Swaps in a minibinder against a DUF6882 domain-containing protein

The target, a DUF6882 domain-containing protein from Propionibacteriaceae: MSLTFENVLDDALLLFLENWAAFHAWIHEQTGGGSGQVKLDLGMRQVTFLPRLVKRNEVVVPAHLAATVSQDEAIWAWAIPEYSGLPVSTMSARMRAFGDSQHIATFTQPEQPVPSRGTAPGPENFALALGATGCRITGMPVAHLMPLNGRTAVLLLDPAGFYPPTPSREGFLGLIENGRTSGLMQDARRAVQGYAQARGLRYEWGPEFASIRLFFQVGEAQVTFDEKGEPHILI

The starting 78-residue binder: MFILFRLFRYDEEVETTRDENGKPLEVTAKWNSNPSAFRAFFELFDFLFFRSAKDGDSGENRRERIRRLMRELLALLR

The two are predicted to dock like this:
């Protein structure tokens, strides 16, 4: 019965993708036509989304550093000497505490090799996996990636006034397709159930877990799983 | 490949200010929040996967709109 990193990632994935897309739409709206530059202030623990053309409607968002990722390894912010024990690494420390309580070595080891195969291979996918699990563990709705010292910073954001869209059948079907092709989904059954649980949706498993039905405010969706575990949408 | 990430990726560090020990204080980076990419993604996301609530769409009209959206999305990823 031990929870794994891949389990947490599957649980987090679809909500993460939904919020990621919704946040980009929200930033576009809030800046009055989009952002061209982002400023990270590690001391103030914030990112500022600068409007593309007019210096009006800057959007300031609280931010925490979860990890930095290179081609070869990731280092948790709680393990980076410059940030260890400082407020900017607080969310990464909560991820460590979660890993301690659940006995998940990925969250408790200071450094992680970037996978070359399997789940979340490569630095970009792995950075997203750390962001997605970070959002699930800490409750931060959004992860954001930025360059930092030649590495990729994984930031967890808490945008005031941001709320995810109402779950919809159509939105969910798009999430399944993006999740399926992401390289981040290990167990599709777990990922779909995790999304339903995270959004508070009613759901019903079919016999032998061969299918699942999700009930939205309007309509429903049914997902079937083939013998390889791949999800397929019934219309 | 993760299409969603590629649409909204950061490009490059523009400037990093540092303290006397070389520690980064503030990082500025380009970030692509391209309205065309954003619009194309949400139209494709919404349209491709099940928006038949717009009565009157023919199969040909729908296929042509999907092809257009796919071309726009792919162009933005290049």
């Amino acid at each position: 019965m031990s929870l794994t990193f891949e389990n947490v990632l599957d649980d987090a994935l679809l909500l993460f993708l939904e919020n990621w897309a919704a946040f980009h739409a929200w930033i576009h709206e809030q800046t009055g036509g989009g952002s061209g530059q982002v400023k990270l202030d590690l001391g103030m623990r914030q990112v500022t989304f600068l409007p593309r053309l007019v210096k009006r409607n800057e959007v300031v968002v609280p931010a925490h550093l979860a990890a930095t990722v290179s081609q070869d390894e990731a280092i948790w912010a709680w393990a980076i000497p410059e940030y260890s024990g400082l407020p900017v690494s607080t969310m990464s420390a909560r991820m460590r505490a979660f890993g301690d309580s659940q006995h998940i070595a990925t969250f408790t080891q200071p450094e992680q090799p970037v996978p070359s195969r399997g789940t979340a291979p490569g630095p970009e996918n792995f950075a997203l996996a750390l962001g997605a699990t970070g959002c699930r563990i800490t409750g931060m709705p959004v992860a954001h990636l930025m360059p930092l010292n030649g590495r990729t910073a994984v930031l967890l954001l808490d945008p005031a006034g941001f709320y995810p869209p109402t779950p919809s059948r159509e939105g969910f079907l798009g999430l399944i397709e993006n999740g399926r092709t992401s390289g981040l989904m290990q167990d599709a059954r777990r990922a779909v159930q995790g999304y339903a649980q995270a959004r508070g949706l009613r759901y019903e498993w079919g016999p032998e877990f061969a299918s699942i039905r999700l009930f939205f405010q309007v309509g429903e969706a049914q997902v079937t799983f083939d013998e390889k575990g791949e999800p397929h949408i019934l219309i | 490949m993760f299409i969603l990430f590629r649409l909204f990726r950061y490009d490059e560090e523009v400037e990093t200010t540092r303290d006397e020990n070389g520690k980064p204080l503030e990082v500025t980076a380009k970030w692509n929040s391209n309205p065309s990419a954003f619009r194309a993604f949400f139209e494709l996301f919404d349209f491709l996967f099940f928006r038949s609530a717009k009565d009157g769409d023919s199969g040909e009209n729908r296929r042509e709109r999907i092809r257009r959206l796919m071309r726009e999305l792919l162009a933005l990823l290049r």

In the starting model, the binder's second strand paired with the target strand running from Gly36 to Leu42. Its first two helices lay against the target helix spanning Leu17 to His28, and its loops reached the target around Pro147. All structures and binding effects here were computed, so read them as informed estimates with no measurement behind them. Each trial changed binder residues in the current lead, the best design up to that point.

Trial 1 was Phe8→Tyr, at a loop residue resting on target His24. The predicted effect on binding was unfavorable. The variant could not be placed reliably on the target, leaving the cause unclear.

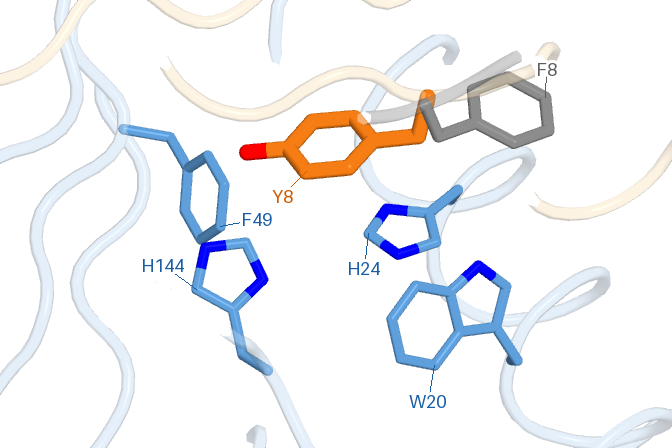
Phe8→Tyr near target Trp20 and His24, with the old side chain gray, the new one orange and target residues blue. These views use one predicted model apiece and draw its polar contacts as dashes; the text goes by what most predictions agree on, which may be fewer bonds.

Trial 2, Glu12→Leu, replaced a loop residue that grazed target Pro147. Set against the current lead, its predicted binding was inferior. No dependable complex emerged to explain why.

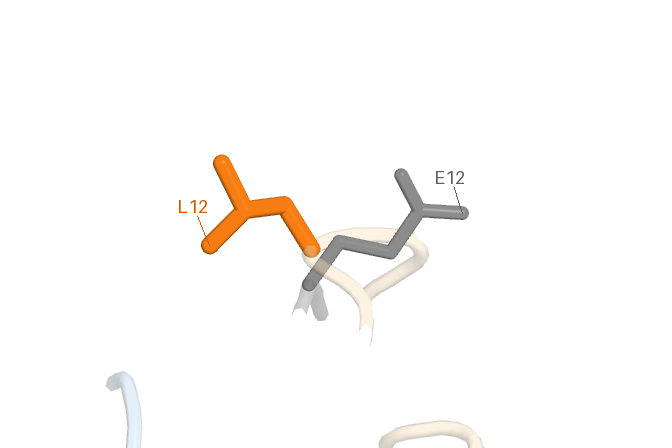
Glu12→Leu, with no target residue close enough to draw.

Trial 3 was Lys30→Ala + Phe38→Tyr + Phe41→Arg. The lysine brushed target Gly36 and Gln37, while the phenylalanines in helix 2 lay on target His28 and Ala21, respectively. The complex was predicted to be looser. Its geometry was uncertain, and no single swap could be blamed.

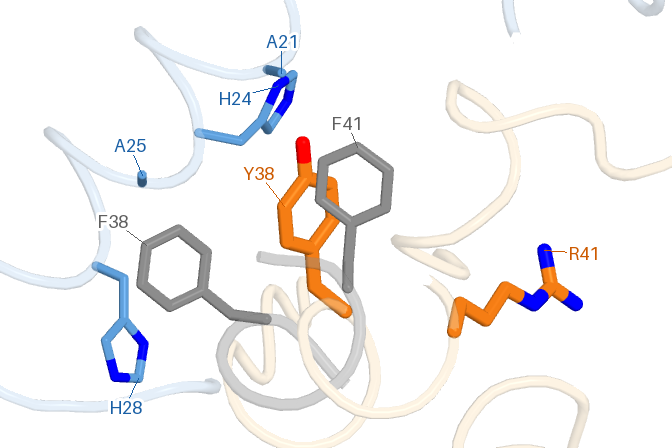
Phe38→Tyr + Phe41→Arg near target Ala21 and His28.

Trial 4, Lys30→Leu + Phe42→Trp, changed the same strand lysine and a ring resting on target Ala25. Taken together, the swaps appeared to disfavor binding in the model. Again, there was no trustworthy arrangement to interpret.

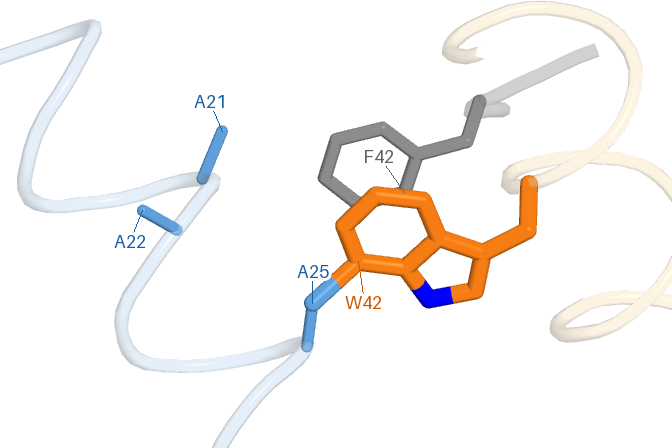
Phe42→Trp near target Ala21, Ala22 and Ala25.

Trial 5, Asn32→Arg, changed a loop residue with no lasting target contact. Predicted binding improved, and this became the current lead. The arginine made no lasting contact either. Binder Tyr10 gained packing on target Gln37, Val38 and Phe49, so the benefit may have been indirect.

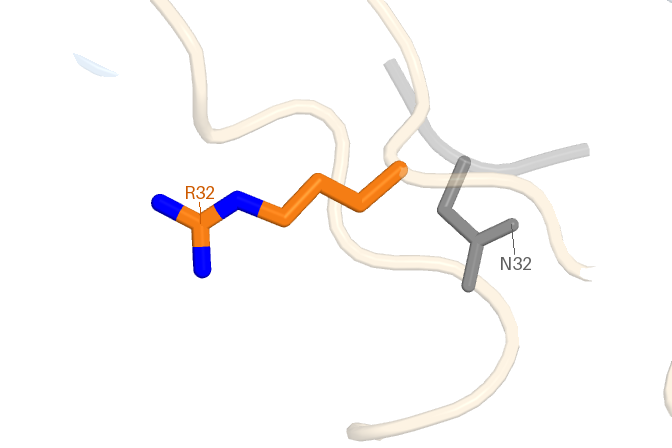
Asn32→Arg, with the old binder laid onto the new pose and no target residue close enough to draw.

Trial 6, Phe42→Leu, removed a ring that now covered target Ala25 and His28. The computed effect on binding was unfavorable. Leucine only skimmed His28, suggesting that it reached this stretch of helix less well.

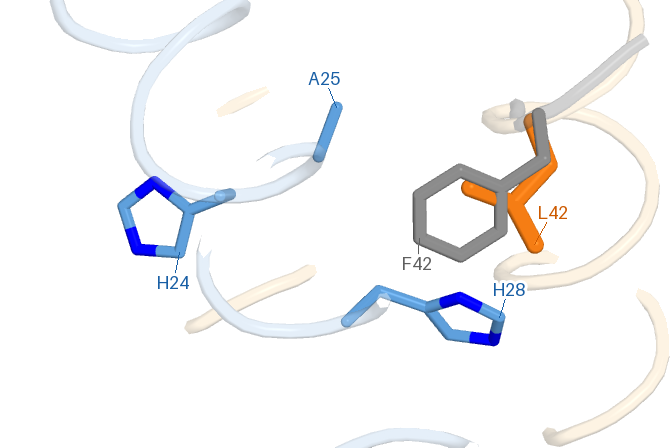
Phe42→Leu near target His24, Ala25 and His28.

Trial 7, Ile3→Val + Phe42→Glu, changed that ring again, along with a helix 1 residue that grazed target Asn178. Predicted binding was about level with the current lead, which stayed. Valine had no stable contact, while glutamate leaned on target His28 and hydrogen-bonded to it. That polar interaction may have offset the lost aromatic packing.

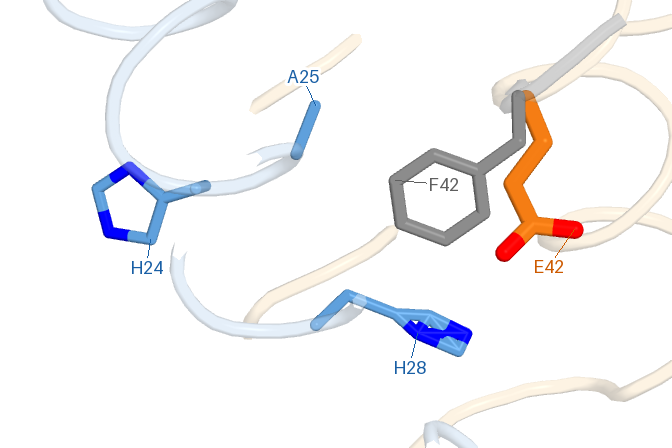
Phe42→Glu near target His24, Ala25 and His28.

Trial 8, Phe49→Tyr, altered a helix 2 residue lying against target Pro165 and Gly171. The complex was predicted to be far tighter, and the swap was kept. Tyrosine retained both contacts, added packing on target Glu18 and Ser168, and hydrogen-bonded to Glu18. The likely explanation is that its hydroxyl gave the carboxylate a partner without sacrificing the ring's fit.

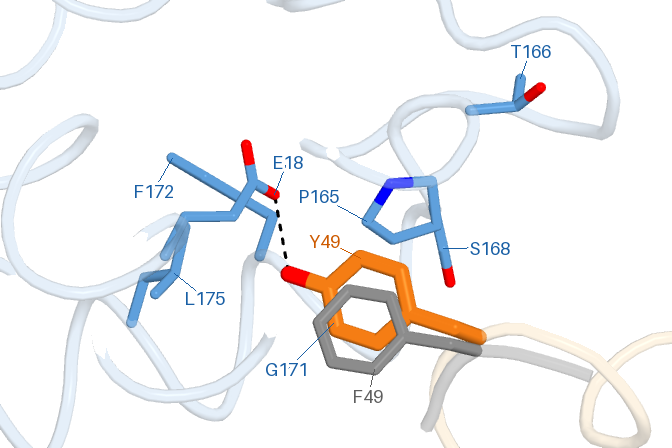
Phe49→Tyr among target Glu18, Pro165, Ser168 and Gly171.

Trial 9 was Phe8→Tyr + Ser52→Gly. The phenylalanine now touched target Trp20 and His24, and the serine in helix 2 hydrogen-bonded to target Glu170. Together, the swaps were predicted to disfavor binding. Tyrosine kept only His24 and glycine lost the hydrogen bond, either of which might have mattered.

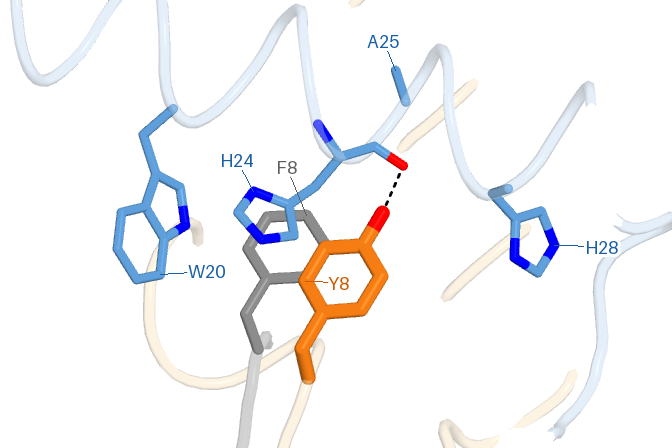
Phe8→Tyr near target Trp20, His24 and His28.

Trial 10 applied Phe8→Tyr alone, at the same contact with target Trp20 and His24. Predicted binding fell. Tyrosine kept both partners and reached target His144, but binder Trp31 lost its contact with that histidine, and binder Glu26 lost its salt bridge to target Lys39. The extra hydroxyl may have unsettled the surrounding interface.

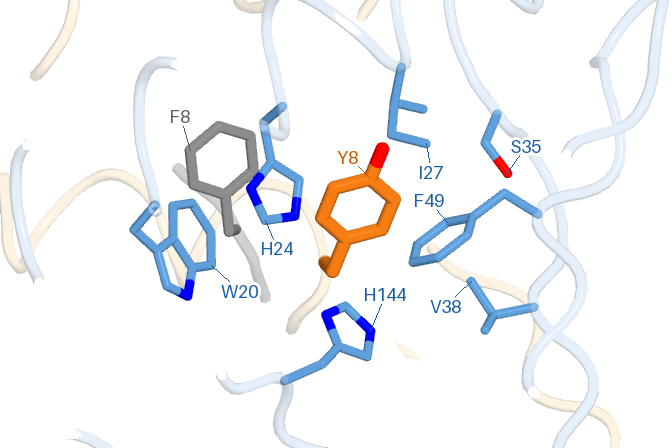
Phe8→Tyr among target Trp20, His24 and His144.

Trial 11 was Leu4→Trp + Trp31→Ser + Ser52→Gly. The leucine in helix 1 touched target Leu17 and Trp20, the strand tryptophan covered a patch including target His24, Val38 and His144, and the serine bonded to target Glu170. The predicted effect was favorable, and all three were carried forward. Binder Trp4 added packing on target Ala21 and a hydrogen bond to the Leu17 backbone. Binder Ser31 gave up the packing but kept its backbone pairing with target Gly36 and bonded to target Arg52, while the glycine only grazed Glu170. The new indole, offering both surface and a hydrogen-bond donor, may have outweighed the losses, although it was never tested alone.

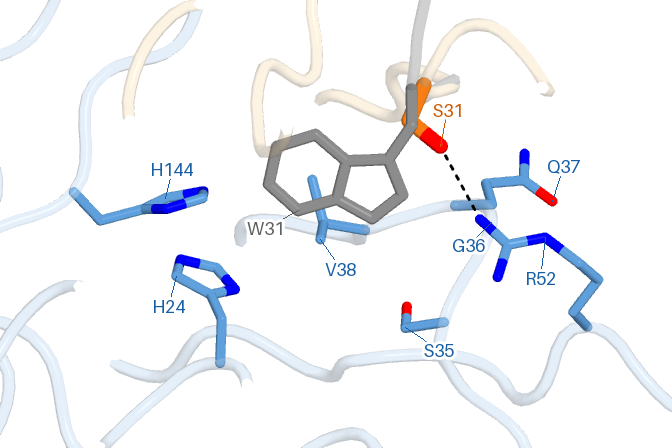
Trp31→Ser near target His24, Gly36, Arg52 and His144.

Trial 12, Asp11→Arg + Met70→Tyr, changed a loop residue on target Pro147 and a helix 3 residue on target Gly174 and Glu177. Compared with the current lead, modelled binding was poorer. Arginine scarcely reached Pro147, and tyrosine bonded to the Gly174 backbone but lost Glu177. The new bond perhaps could not repay the lost packing.

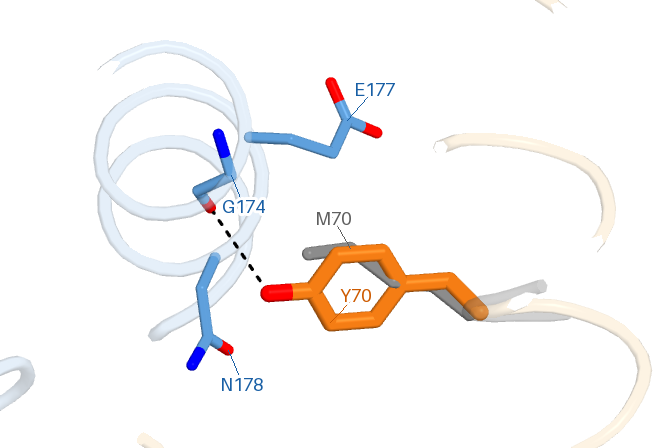
Met70→Tyr near target Gly174, Glu177 and Asn178.

Trial 13, Lys30→Leu, replaced a strand residue now resting on target Gln37. The complex was expected to be looser. Leucine still touched Gln37, so the local contact did not explain this, although binder Asp11 and Val14 came away from target Pro147.

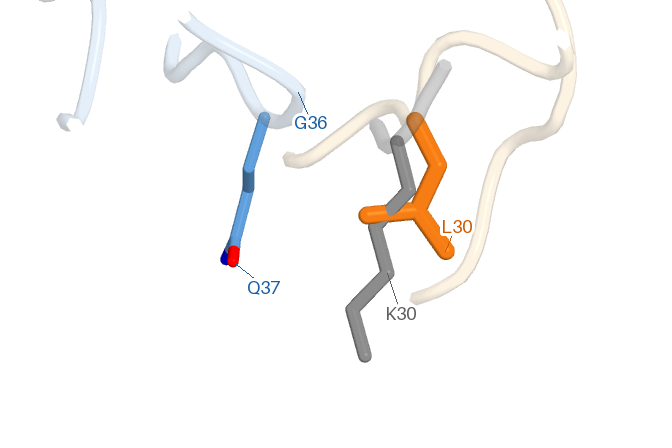
Lys30→Leu beside target Gly36 and Gln37.

Trial 14 was Phe42→Leu + Gly59→Leu. The ring lay on target Ala25 and His28, and the glycine in helix 3 just brushed target Ile235. As a pair, they appeared to favor binding in the model, and both were kept. Binder Leu42 held His28, while binder Leu59 settled against target Arg169 and Ile235. Since Phe42→Leu alone had hurt an earlier lead, the added nonpolar surface at position 59 was the likelier benefit, though it was not isolated.

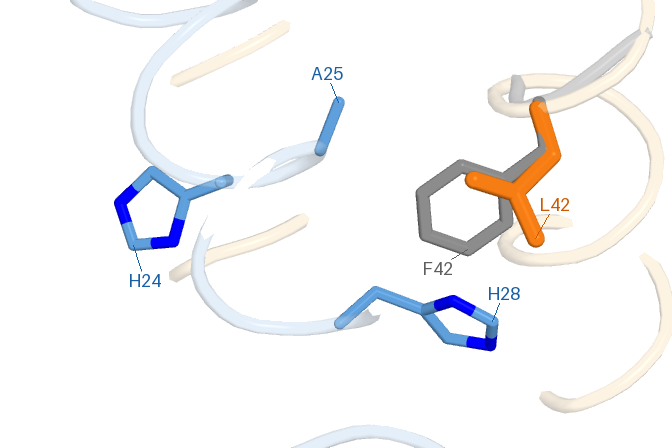
Phe42→Leu beside target His24, Ala25 and His28.

Trial 15 was Phe47→Leu + Glu60→Asp + Ile66→His. The first two residues lightly touched target Glu170 and Ile235, respectively, and the isoleucine in helix 3 sat against target Glu170 and Leu173. Predicted binding dropped sharply. None of the replacements held a target contact. Trading well-packed isoleucine for polar histidine was a plausible cause, but the others may have contributed.

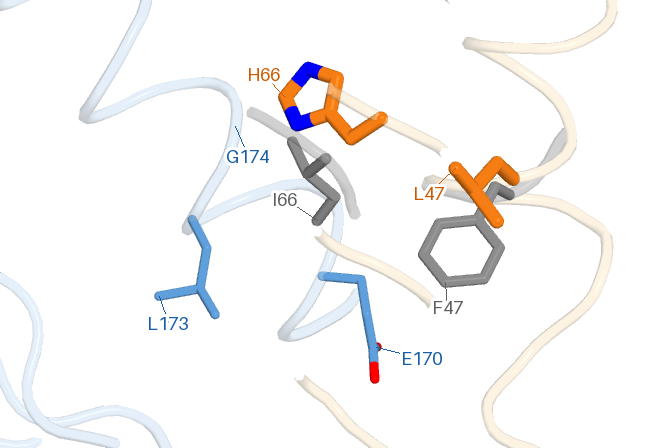
Ile66→His + Phe47→Leu near target Glu170, Leu173 and Gly174.

Trial 16, Leu48→Ala, shortened a helix 2 residue that covered target Gly171 and used its backbone to hydrogen-bond with target Ser168 and Gly171. The computed effect was strongly unfavorable. Alanine kept only the Gly171 backbone bond, and binder Tyr49 lost its bond to target Glu18. Glycine leaves room on a helix surface, and leucine probably filled it while steadying its neighbors.

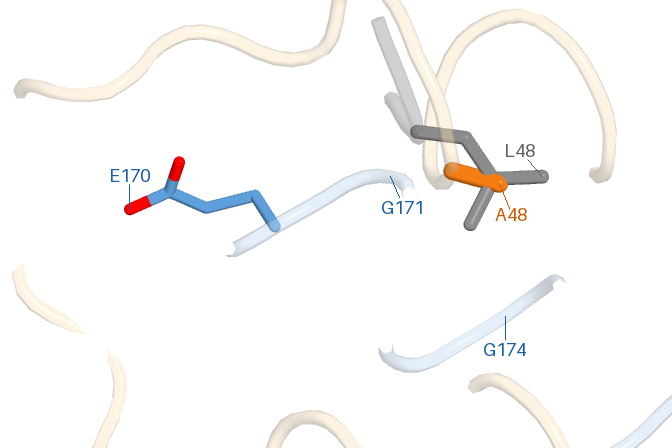
Leu48→Ala near target Glu170, Gly171 and Gly174.

Trial 17 was Pro24→Glu + Phe45→Tyr + Leu48→Ala. Besides that same leucine, it changed a loop proline on target Leu148 and Asn149 and a helix 2 ring on target Ala21, Ala22, Ala25 and Pro165. Against the current lead, predicted binding was far inferior. Glutamate bonded to Asn149 but lost Leu148, tyrosine lost Pro165, and alanine again lost the Gly171 packing. Leu48→Ala alone could account for a large drop, so the other swaps could not be judged.

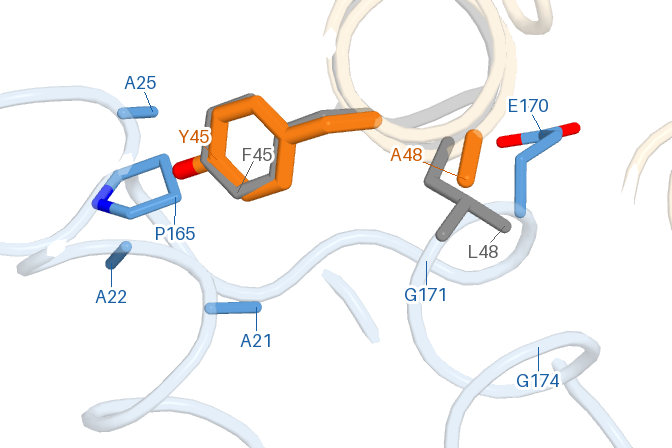
Phe45→Tyr + Leu48→Ala near target Ala21, Ala25, Pro165 and Gly171.

Trial 18 was Tyr10→Asp + Ile66→Leu. The loop tyrosine bonded to the backbone of target Ser35 and covered target Gly36 to Val38, Phe49 and His144, while the isoleucine touched target Glu170 and Leu173. The modelled complex was likely looser. Aspartate touched Val38 and bonded to His144, and leucine kept only Leu173. A short, charged side chain probably could not replace the broad ring, although both swaps shed packing.

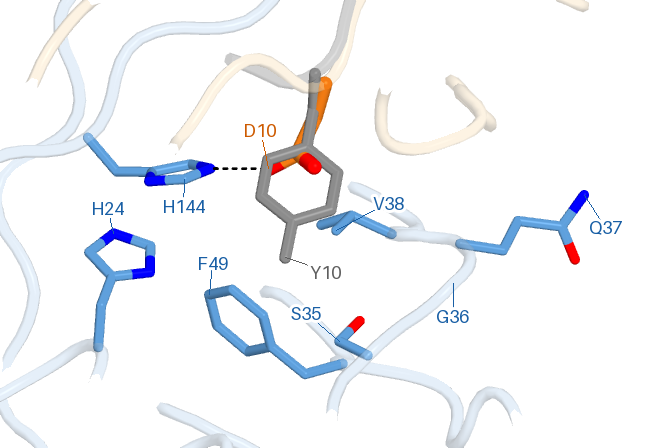
Tyr10→Asp among target Ser35, Val38, Phe49 and His144.

The best design overall came from trial 14 and was predicted to bind far better than the start, with a confidently modelled interface. It carried Leu4→Trp + Trp31→Ser + Asn32→Arg + Phe42→Leu + Phe49→Tyr + Ser52→Gly + Gly59→Leu.

Its sequence: MFIWFRLFRYDEEVETTRDENGKPLEVTAKSRSNPSAFRAFLELFDFLYFRGAKDGDSLENRRERIRRLMRELLALLR

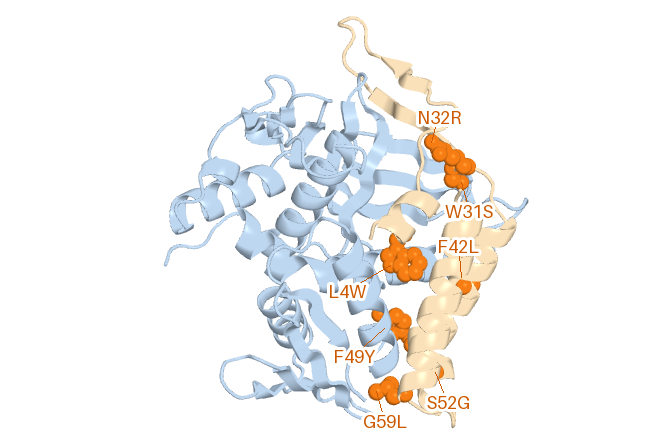
The final complex, with the target pale blue, the binder pale orange and side chains that differ from the start as orange spheres.

The predictions favored a binder that paired a strand with target Gly36 to Leu42 and covered the neighboring helices with largely nonpolar side chains. The clearest preferences were in binder helix 2: leucine at 48 over target Gly171, and tyrosine at 49 within hydrogen-bonding reach of target Glu18. Combined swaps gave weaker support to binder tryptophan at 4, tyrosine at 10, leucine at 59 and isoleucine at 66. Arginine at binder position 32 helped without a steady contact, while position 42 accepted leucine or glutamate alongside other swaps.

The predictions argued against shrinking binder Leu48 to alanine, adding a hydroxyl to binder Phe8, or replacing binder Lys30 with leucine. They favored an added polar group most clearly where it found a partner on the target and preserved the packing already there.